The target was a CENP-V/GFA domain-containing protein from Gammaproteobacteria.

Target sequence: MDSYDGNCGCGKVTFSLSLPKLLHQYSPRKCDCDFCVARDIAYLSDPEGLLDIECSEPLDVQRQGSDQAEFVSCPHCKSVIAATFQAREKRVGAVNAALLQARSALGESMVVSPKVLTPAQKVARWQTLWLTVKMPGGARR

Starting nanobody (VHH) sequence, numbered sequentially along the chain: DVQLQASGGGSVQAGGSLRLSCVASQNISDSTLMGWYRQVPGSQRERVALIFDDKTAYAGSVEGRFTISRDNAKNSIYLQMNNLKPEDSAVYYCRAFFGRYYWGQGTQVTVSS

In silico complex, binder last:
Amino acid sequence: MDSYDGNCGCGKVTFSLSLPKLLHQYSPRKCDCDFCVARDIAYLSDPEGLLDIECSEPLDVQRQGSDQAEFVSCPHCKSVIAATFQAREKRVGAVNAALLQARSALGESMVVSPKVLTPAQKVARWQTLWLTVKMPGGARR
Amino acid sequence: DVQLQASGGGSVQAGGSLRLSCVASQNISDSTLMGWYRQVPGSQRERVALIFDDKTAYAGSVEGRFTISRDNAKNSIYLQMNNLKPEDSAVYYCRAFFGRYYWGQGTQVTVSS
């Protein structure tokens, strides 16, 4: 599979995205919730892929409203890097496609409405669609 | 603390081959994210290859020429580098994720035209 680079607006957070398909075969998903609309976020994921996040400082991790997902942001410029969820055995997530260096190669974005799903349906959807995420501060002990 | 010992660098002519090795001080498995990175002085370190969950990923500049592999019994990953170009000259570092990122000391690769 191919690997692609990205970074936050100020460059303090960098990441690599590994995907089994070519970028033009992906259509990023624009979530229609208030948080994502306000930030014009379109998410990219593949259950076979990997998002590998690096930062020399602790990442900003927040939940929004009643959402179970945790949003990971740059501690300096506040760019949202990814939406994540800590599943039983691994963290899964979807990356903000706008932060990819090769983003112009992506397919057209599409709007999705996960807010119409129950909490259990959201978790099931994430485990079906989202990438494996590796990031600093994944606590062990 | 986890230590990573990288080796196998050296000087070769363009078109030549080298094989890098990295030994971890902690047990590795198919699920352990490991990889190779390289850095030219004055530039940011760049990703070359990753291995995780029996999958491999490559930077476009090395795809088809470089192969990452893992031997869990030896706690090791390798980078087979074929058809080397002067642009591949760099210090090569291995990296592993064991709850946080760990870096090895680099090994120099120099490719002469």
């Amino acid at each position: 599979m191919d690997s692609y680079d990205g970074n936050c607006g100020c460059g303090k957070v960098t990441f690599s995205l590994s995907l089994p398909k070519l970028l033009h075969q992906y259509s990023p998903r624009k979530c229609d919730c208030d948080f994502c609309v306000a930030r014009d976020i379109a998410y990219l994921s593949d259950p076979e892929g990997l998002l590998d996040i690096e930062c020399s400082e602790p990442l900003d991790v927040q939940r929004q409203g009643s959402d179970q997902a945790e949003f990971v942001s740059c501690p300096h410029c506040k760019s949202v890097i990814a939406a994540t969820f800590q599943a039983r055995e691994k963290r899964v997530g979807a990356v903000n496609a706008a932060l990819l260096q090769a983003r112009s190669a992506l397919g057209e974005s599409m709007v999705v409405s996960p807010k119409v799903l129950t909490p259990a349906q959201k978790v099931a959807r994430w485990q079906t669609l989202w990438l494996t995420v590796k990031m600093p501060g994944g606590a062990r002990r | 603390d986890v230590q990573l010992q990288a080796s196998g660098g050296g000087s070769v002519q363009a078109g030549g081959s080298l094989r890098l090795s990295c030994v971890a001080s902690q047990n590795i498995s198919d699920s352990t994210l490991m990889g190779w990175y390289r850095q030219v002085p004055g530039s940011q370190r760049e990703r070359v290859a990753l291995i995780f969950d029996d999958k491999t990923a490559y930077a476009g500049s090395v795809e088809g020429r470089f192969t990452i592999s893992r031997d869990n019994a030896k706690n090791s990953i390798y980078l087979q580098m074929n058809n080397l170009k002067p642009e591949d000259s760099a210090v090569y570092y291995c990296r592993a994720f064991f709850g946080r990122y760990y870096w090895g000391q680099g090994t120099q690769v120099t490719v002469s035209s």

All structures and outcomes below were predicted by a model rather than measured, and real binding may differ.

## Variant 1: Asp53Glu

Asp53Glu, in the binder's CDR2 loop, was predicted to be strongly deleterious. Asp53 had no persistent contact with the target, yet lengthening it by a methylene group, with the charge unchanged, left the model unable to place the binder reliably. The contacts did not explain this sensitivity, and the starting design remained the parent sequence.

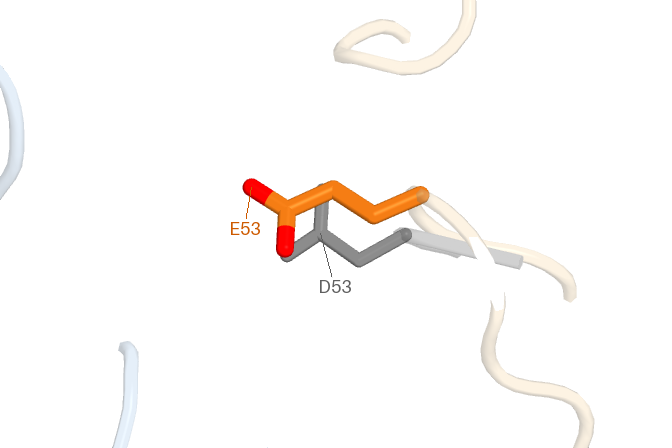
Asp53Glu is shown with the old side chain in gray and the new in orange; target residues, blue in other close-ups, are too distant to appear. Each close-up shows one of several predicted models, with close polar atoms joined by dashes; the description keeps to bonds found in a majority of the models.

## Variant 2: Leu50Val + Tyr58Leu + Tyr101Trp

With Leu50Val + Tyr58Leu + Tyr101Trp, computed binding went down sharply. The binder's Leu50 and Tyr58, both in CDR2, had only grazed the target. Tyr101 in CDR3 had hydrogen-bonded to target Asp52 and the backbone of Ile53 and Lys134, while resting against Asp52, Ile53, Glu54 and Pro136. No dependable complex emerged for the variant. Tryptophan's greater bulk and lack of a hydroxyl offered a plausible cause, but the three mutations could not be judged separately.

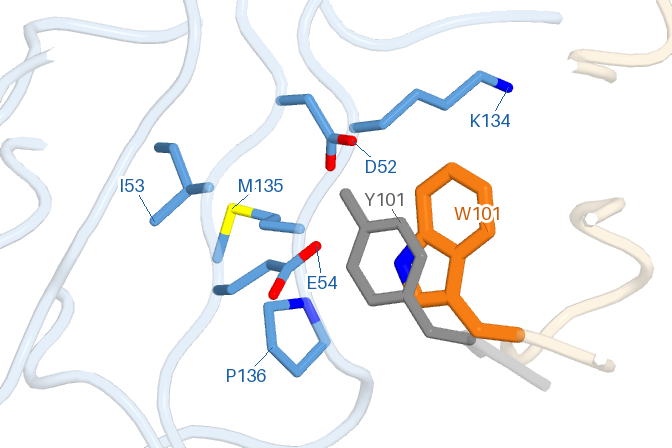
Tyr101Trp is shown beside target Asp52, Ile53, Glu54, Lys134 and Pro136.

## Variant 3: Leu50Met

The single CDR2 mutation Leu50Met was predicted to be deleterious. The binder's leucine had lightly brushed target Ser3, Ser16, Ser18, Leu50 and Asp52, and with methionine the docking became uncertain. Both residues are hydrophobic, so the branched, less flexible shape of leucine may have mattered more than its faint contacts suggested.

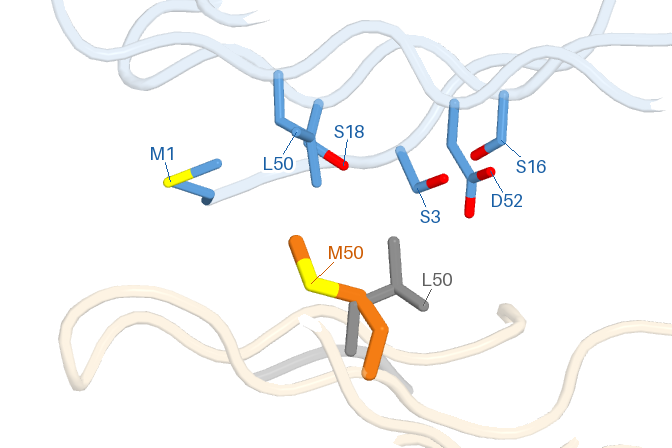
Binder mutation Leu50Met appears with target Ser3, Ser16, Ser18, Leu50 and Asp52.

## Variant 4: Leu33Gly

Leu33Gly, in CDR1, sent computed binding far down. Leu33 had nestled against target Leu50 and Lys134, and without it the model found no convincing arrangement. Lysine carries a long hydrocarbon stem beneath its charge, so these target residues could together offer a greasy surface. Glycine, having no side chain, probably left that surface uncovered and may also have loosened the loop.

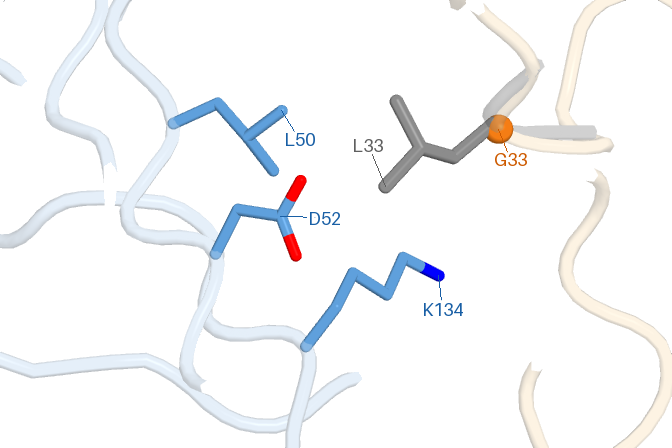
Leu33Gly is overlaid on the parent's pose, near target Leu50, Asp52 and Lys134.

## Variant 5: Phe52Ile

For Phe52Ile, in CDR2, the predicted effect was highly deleterious. The phenylalanine ring had lain against target Met1 and Leu50, whereas the isoleucine variant had no well-defined position on the target. Hydrophobic character alone seemed insufficient here, perhaps because a shorter, branched side chain could not span the same patch as a flat ring.

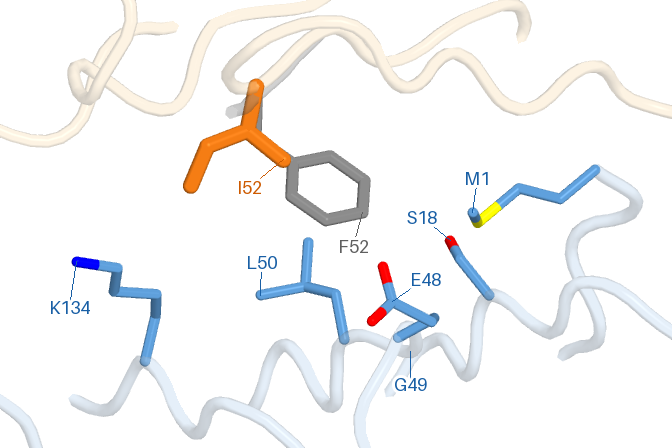
Phe52Ile is superimposed on the parent's pose, with target Met1, Ser18, Glu48 and Leu50.

## Variant 6: Phe52Val

Phe52Val also drove computed binding steeply down. The ring that had covered target Met1 and Leu50 was again removed, and the complex could not be modelled with confidence. Valine is smaller still than isoleucine, so the result supported the inference that this position needed a broad nonpolar face.

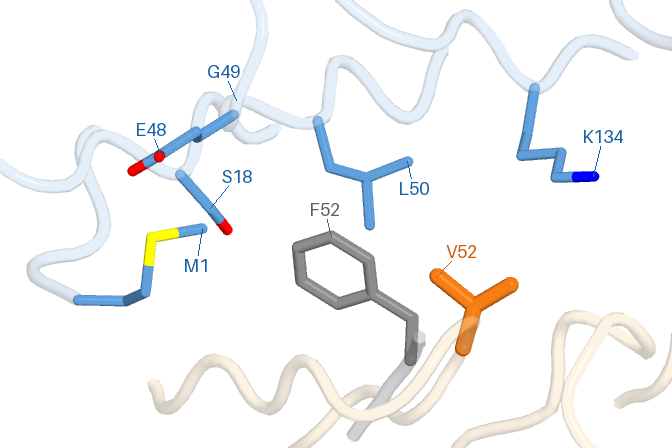
Phe52Val is drawn among target Met1, Ser18, Glu48 and Leu50.

## Variant 7: Tyr58Gln

Tyr58Gln, in CDR2, was predicted to be neutral. Tyr58 had only skimmed target Met1, Asp2 and Ser3, while Gln58 formed a backbone-to-backbone hydrogen bond with Met1. Such a bond uses no side-chain atoms, which may explain why the residue's identity mattered little. The mutation was not carried forward.

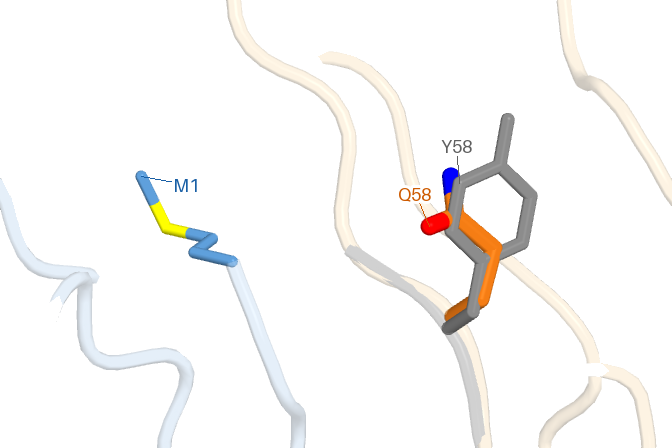
Tyr58Gln is shown next to target Met1.

## Variant 8: Phe52Trp

With Phe52Trp, computed binding went up. Tryptophan preserved the packing against target Met1 and Leu50 and also reached Ser18. Its larger indole ring probably covered this patch more fully, in keeping with the poor results for smaller aliphatic residues. This variant became the parent sequence.

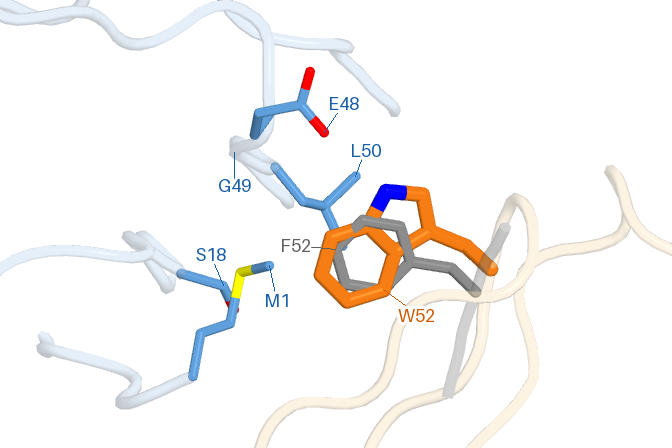
Phe52Trp appears with target Met1, Ser18, Glu48, Gly49 and Leu50.

## Variant 9: Trp52Glu

Trp52Glu was predicted to be severely deleterious. In place of a ring lying on target Met1, Ser18 and Leu50, the binder presented a carboxylate, and no reliable binding mode was found. Burying a charge against nonpolar side chains is costly, and the nearby target Glu48 may have added repulsion. The parent sequence kept Trp52.

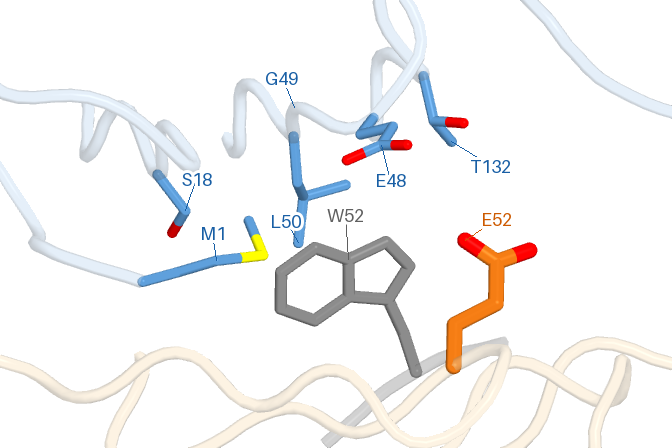
Trp52Glu is shown with target Met1, Ser18, Glu48, Leu50 and Thr132.

## Variant 10: Ala57Tyr

The CDR2 mutation Ala57Tyr brought computed binding down by a wide margin. The alanine methyl group had sat against target Met1, at the very start of that chain. With tyrosine the binder's placement became doubtful, suggesting that a large ring with a polar tip was hard to accommodate without disturbing its surroundings.

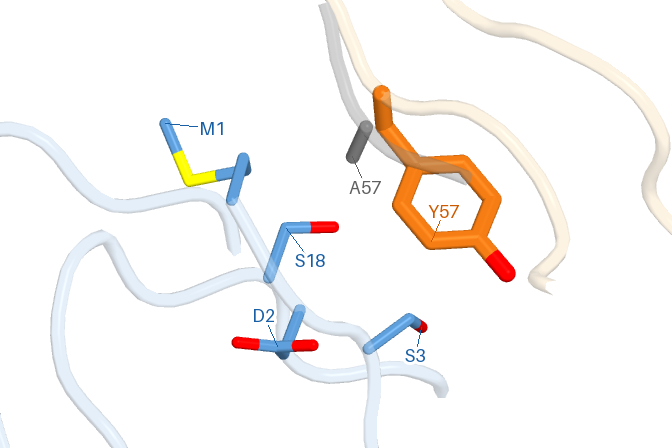
Ala57Tyr is drawn beside target Met1, Asp2, Ser3 and Ser18.

## Variant 11: Trp52Phe + Phe97Leu + Arg100Lys

Trp52Phe + Phe97Leu + Arg100Lys, a CDR2 reversion with two CDR3 mutations, was predicted to be beneficial. Phe52 retained target Leu50 but gave up Met1 and Ser18. Leu97 leaned on target Lys134 as Phe97 had, and neither residue at binder position 100 made lasting contact.

Elsewhere, binder Gly99 gained a main-chain hydrogen bond with target Gly137. Binder Leu33 lost its contact with target Leu50, and Tyr101 lost its packing against target Asp52 and its bond to the Lys134 backbone. Since tryptophan had outperformed phenylalanine in isolation, the gain probably arose from the CDR3 pair, perhaps by letting the loop settle differently, though neither mutation could be credited alone. All three entered the parent sequence.

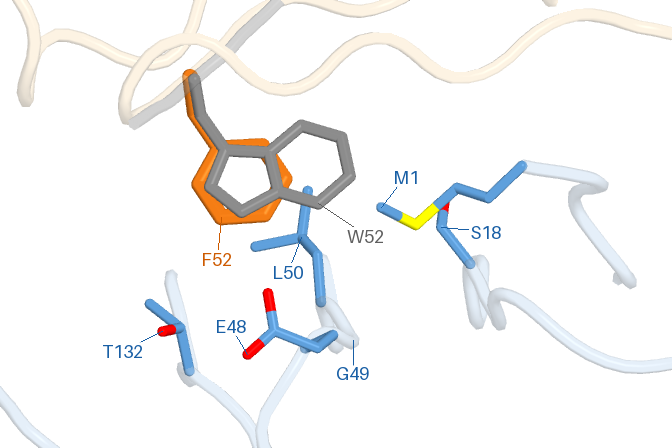
Trp52Phe appears among target Met1, Ser18, Leu50 and Thr132.

## Variant 12: Ser31Asp + Leu33Ser + Asp53Glu

After Ser31Asp + Leu33Ser + Asp53Glu, spanning CDR1 and CDR2, computed binding went down heavily. Ser31 had made a backbone hydrogen bond with target Lys134, Leu33 had rested on target Asp52 and Lys134, and Asp53 had just reached target Thr132. The variant yielded no trustworthy complex. Asp53Glu and removal of the Leu33 side chain had each been unfavorable earlier, so either might have sufficed, and the effect of Ser31Asp remained unknown.

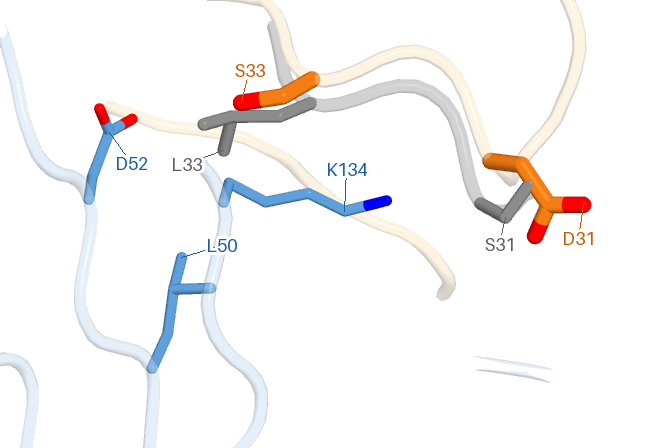
Leu33Ser and Ser31Asp are shown with target Leu50, Asp52 and Lys134.

## Variant 13: Leu97Arg

Leu97Arg, in CDR3, was predicted to be strongly deleterious. Arginine still lay along target Lys134 and added a hydrogen bond to the backbone of Met135. Binder Tyr101 regained its packing against target Asp52, while Ser31 lost its bond to target Lys134. That loss, together with a positive charge placed beside a lysine, may have outweighed the new contacts. Leu97 was retained.

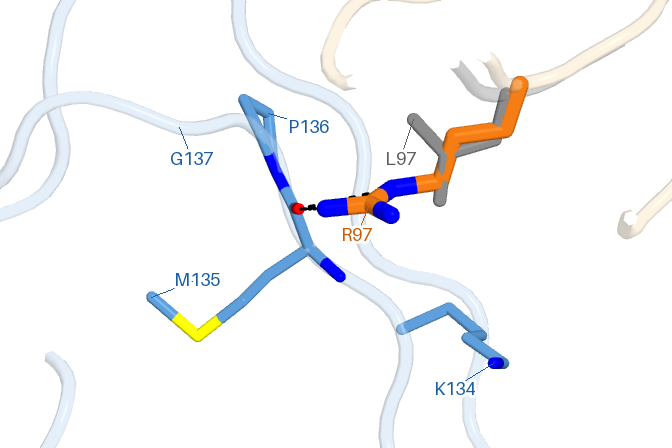
Leu97Arg is drawn alongside target Lys134, Met135, Pro136 and Gly137.

## Variant 14: Leu33Thr + Asp53Val + Tyr101Arg

Leu33Thr + Asp53Val + Tyr101Arg altered all three CDRs, and computed binding went far down. The model could no longer settle on an orientation. Threonine shortened the side chain that had met target Asp52 and Lys134, and valine replaced an acid at the fringe of target Thr132. Arginine removed the phenol that had bonded to target Asp52 and the Ile53 backbone while lying on Glu54 and Pro136. Any of these could have contributed.

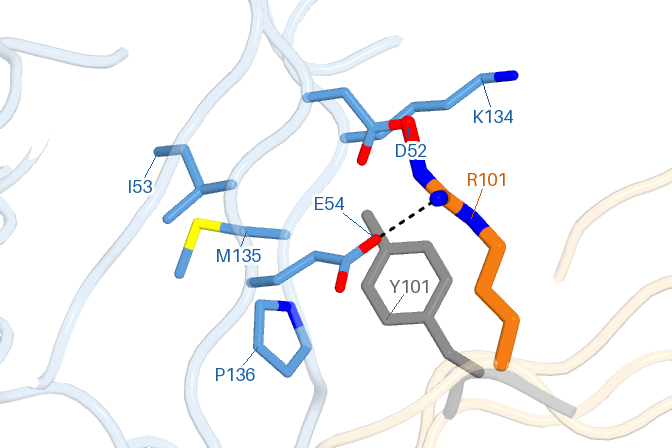
Tyr101Arg appears with target Asp52, Ile53, Glu54, Lys134 and Pro136.

## Variant 15: Phe52Trp

Phe52Trp, now made alongside Leu97 and Lys100, was predicted to be beneficial. Where phenylalanine had packed only against target Leu50, tryptophan engaged Met1, Leu50 and Thr132. The larger ring had thus been favored in two backgrounds, most likely for its wider coverage, and the variant became the new parent sequence.

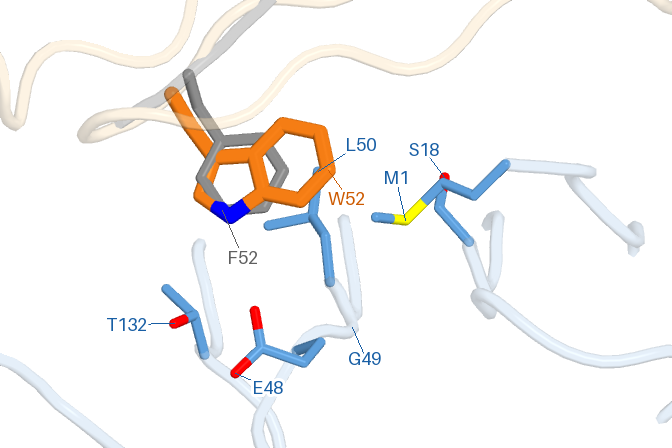
Phe52Trp is shown beside target Met1, Ser18, Leu50 and Thr132.

## Variant 16: Ala57Pro

With Ala57Pro, computed binding went down steeply. Proline still touched target Met1, but binder Trp52 lost its packing there and Tyr58 lost the backbone hydrogen bond it had been making to that residue. In the binder's framework, Arg47 exchanged its salt bridge with target Asp5 for hydrogen bonds to Ser3 and Ser16, while Tyr101 gained packing against target Asp52. Proline's constrained backbone probably distorted the segment that paired with the target's N-terminus.

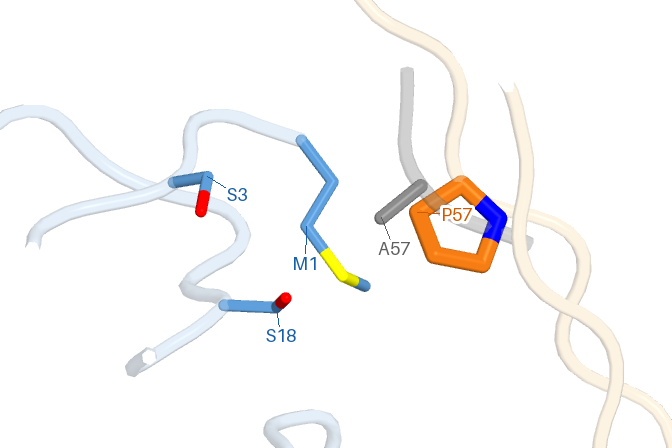
Ala57Pro is drawn with target Met1, Ser3 and Ser18.

## Variant 17: Ala57Phe

Ala57Phe was predicted to be deleterious. The ring reached beyond target Met1 to Asp2, Ser3 and Ser18. Binder Arg47 gained a hydrogen bond to target Ser3, Tyr101 gained packing against target Asp52, and binder Glu63 no longer sat near the like-charged target Asp2. Against these apparent advantages, the backbone bond between Tyr58 and target Met1 disappeared, as it had with proline. Close backbone pairing may have been worth more than added surface, and Ala57 stayed.

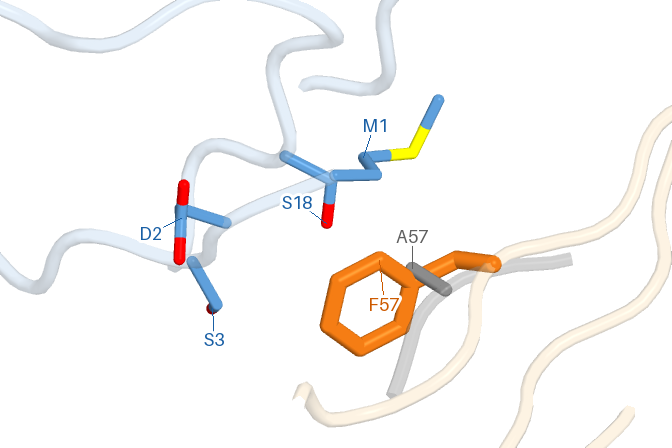
Ala57Phe appears beside target Met1, Asp2, Ser3 and Ser18.

## Variant 18: Leu50Phe + Tyr58Met + Arg95Ile

Leu50Phe + Tyr58Met + Arg95Ile took computed binding sharply down. In CDR2, binder Leu50 had grazed target Ser18, Leu50 and Asp52, and Tyr58 had paired with the Met1 backbone. Arg95 in CDR3 had formed salt bridges with target Asp52 and Glu54. The variant could not be docked with any certainty. Depriving those acids of their positive partner was a likely cause, although crowding by Phe50 was also possible and no mutation was isolated.

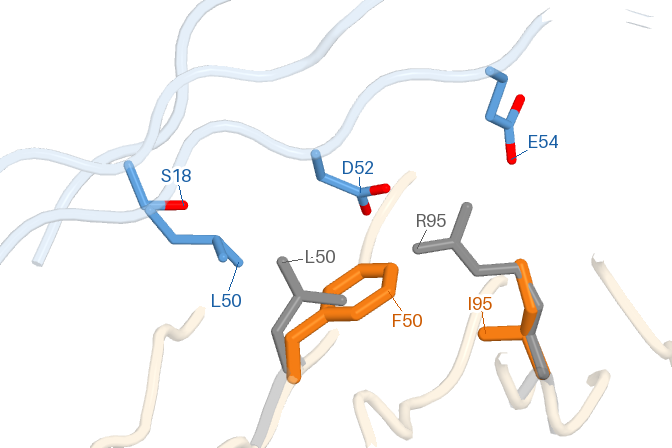
Leu50Phe and Arg95Ile are overlaid on the parent's pose, with target Ser18, Leu50, Asp52 and Glu54.

## The final design

Variant 15 was the best overall, differing from the start by Phe52Trp + Phe97Leu + Arg100Lys. Its predicted binding was far better than that of the starting nanobody, and its interface was modelled with confidence.

Final sequence: DVQLQASGGGSVQAGGSLRLSCVASQNISDSTLMGWYRQVPGSQRERVALIWDDKTAYAGSVEGRFTISRDNAKNSIYLQMNNLKPEDSAVYYCRALFGKYYWGQGTQVTVSS

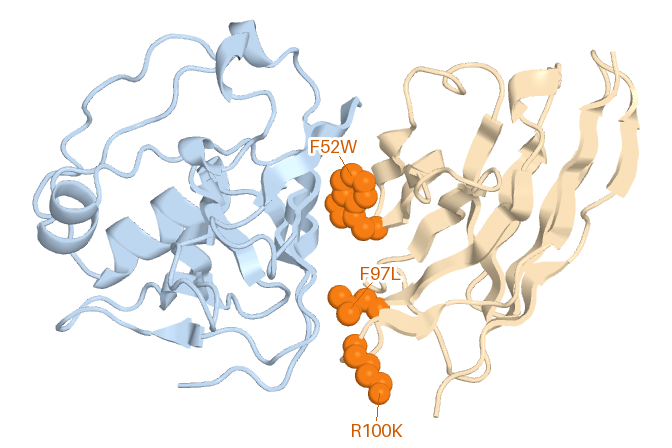
The final complex is shown with the target in pale blue, the binder in pale orange and the side chains that differ from the start as orange spheres.

## What the predictions favored

The predictions favored a large aromatic residue at binder position 52, preferably tryptophan, over target Met1, Leu50 and Thr132. They also favored nonpolar side chains around target Lys134, supplied by Leu33 and Leu97. The target's acidic Asp52 and Glu54 were met by the positive charge of Arg95 and the hydroxyl and ring of Tyr101, although these two were only ever mutated in combinations. Binder Arg47 and Lys55, never varied, added salt bridges to target Asp5 and Glu48, respectively.

Backbone hydrogen bonds completed the modelled interface, joining binder Ser31, Tyr58 and Gly99 to target Lys134, Met1 and Gly137, respectively. A small alanine at binder position 57 appeared to preserve the pairing with Met1. The binder's Leu50 and Asp53 were best left alone despite their sparse contacts.

The changes to avoid, according to the predictions, were smaller aliphatic or acidic residues at binder position 52, loss of the leucine at 33, proline or aromatic rings at 57, and arginine at 97. Extra contacts did not raise computed binding when they came at the cost of an existing backbone hydrogen bond at Ser31 or Tyr58.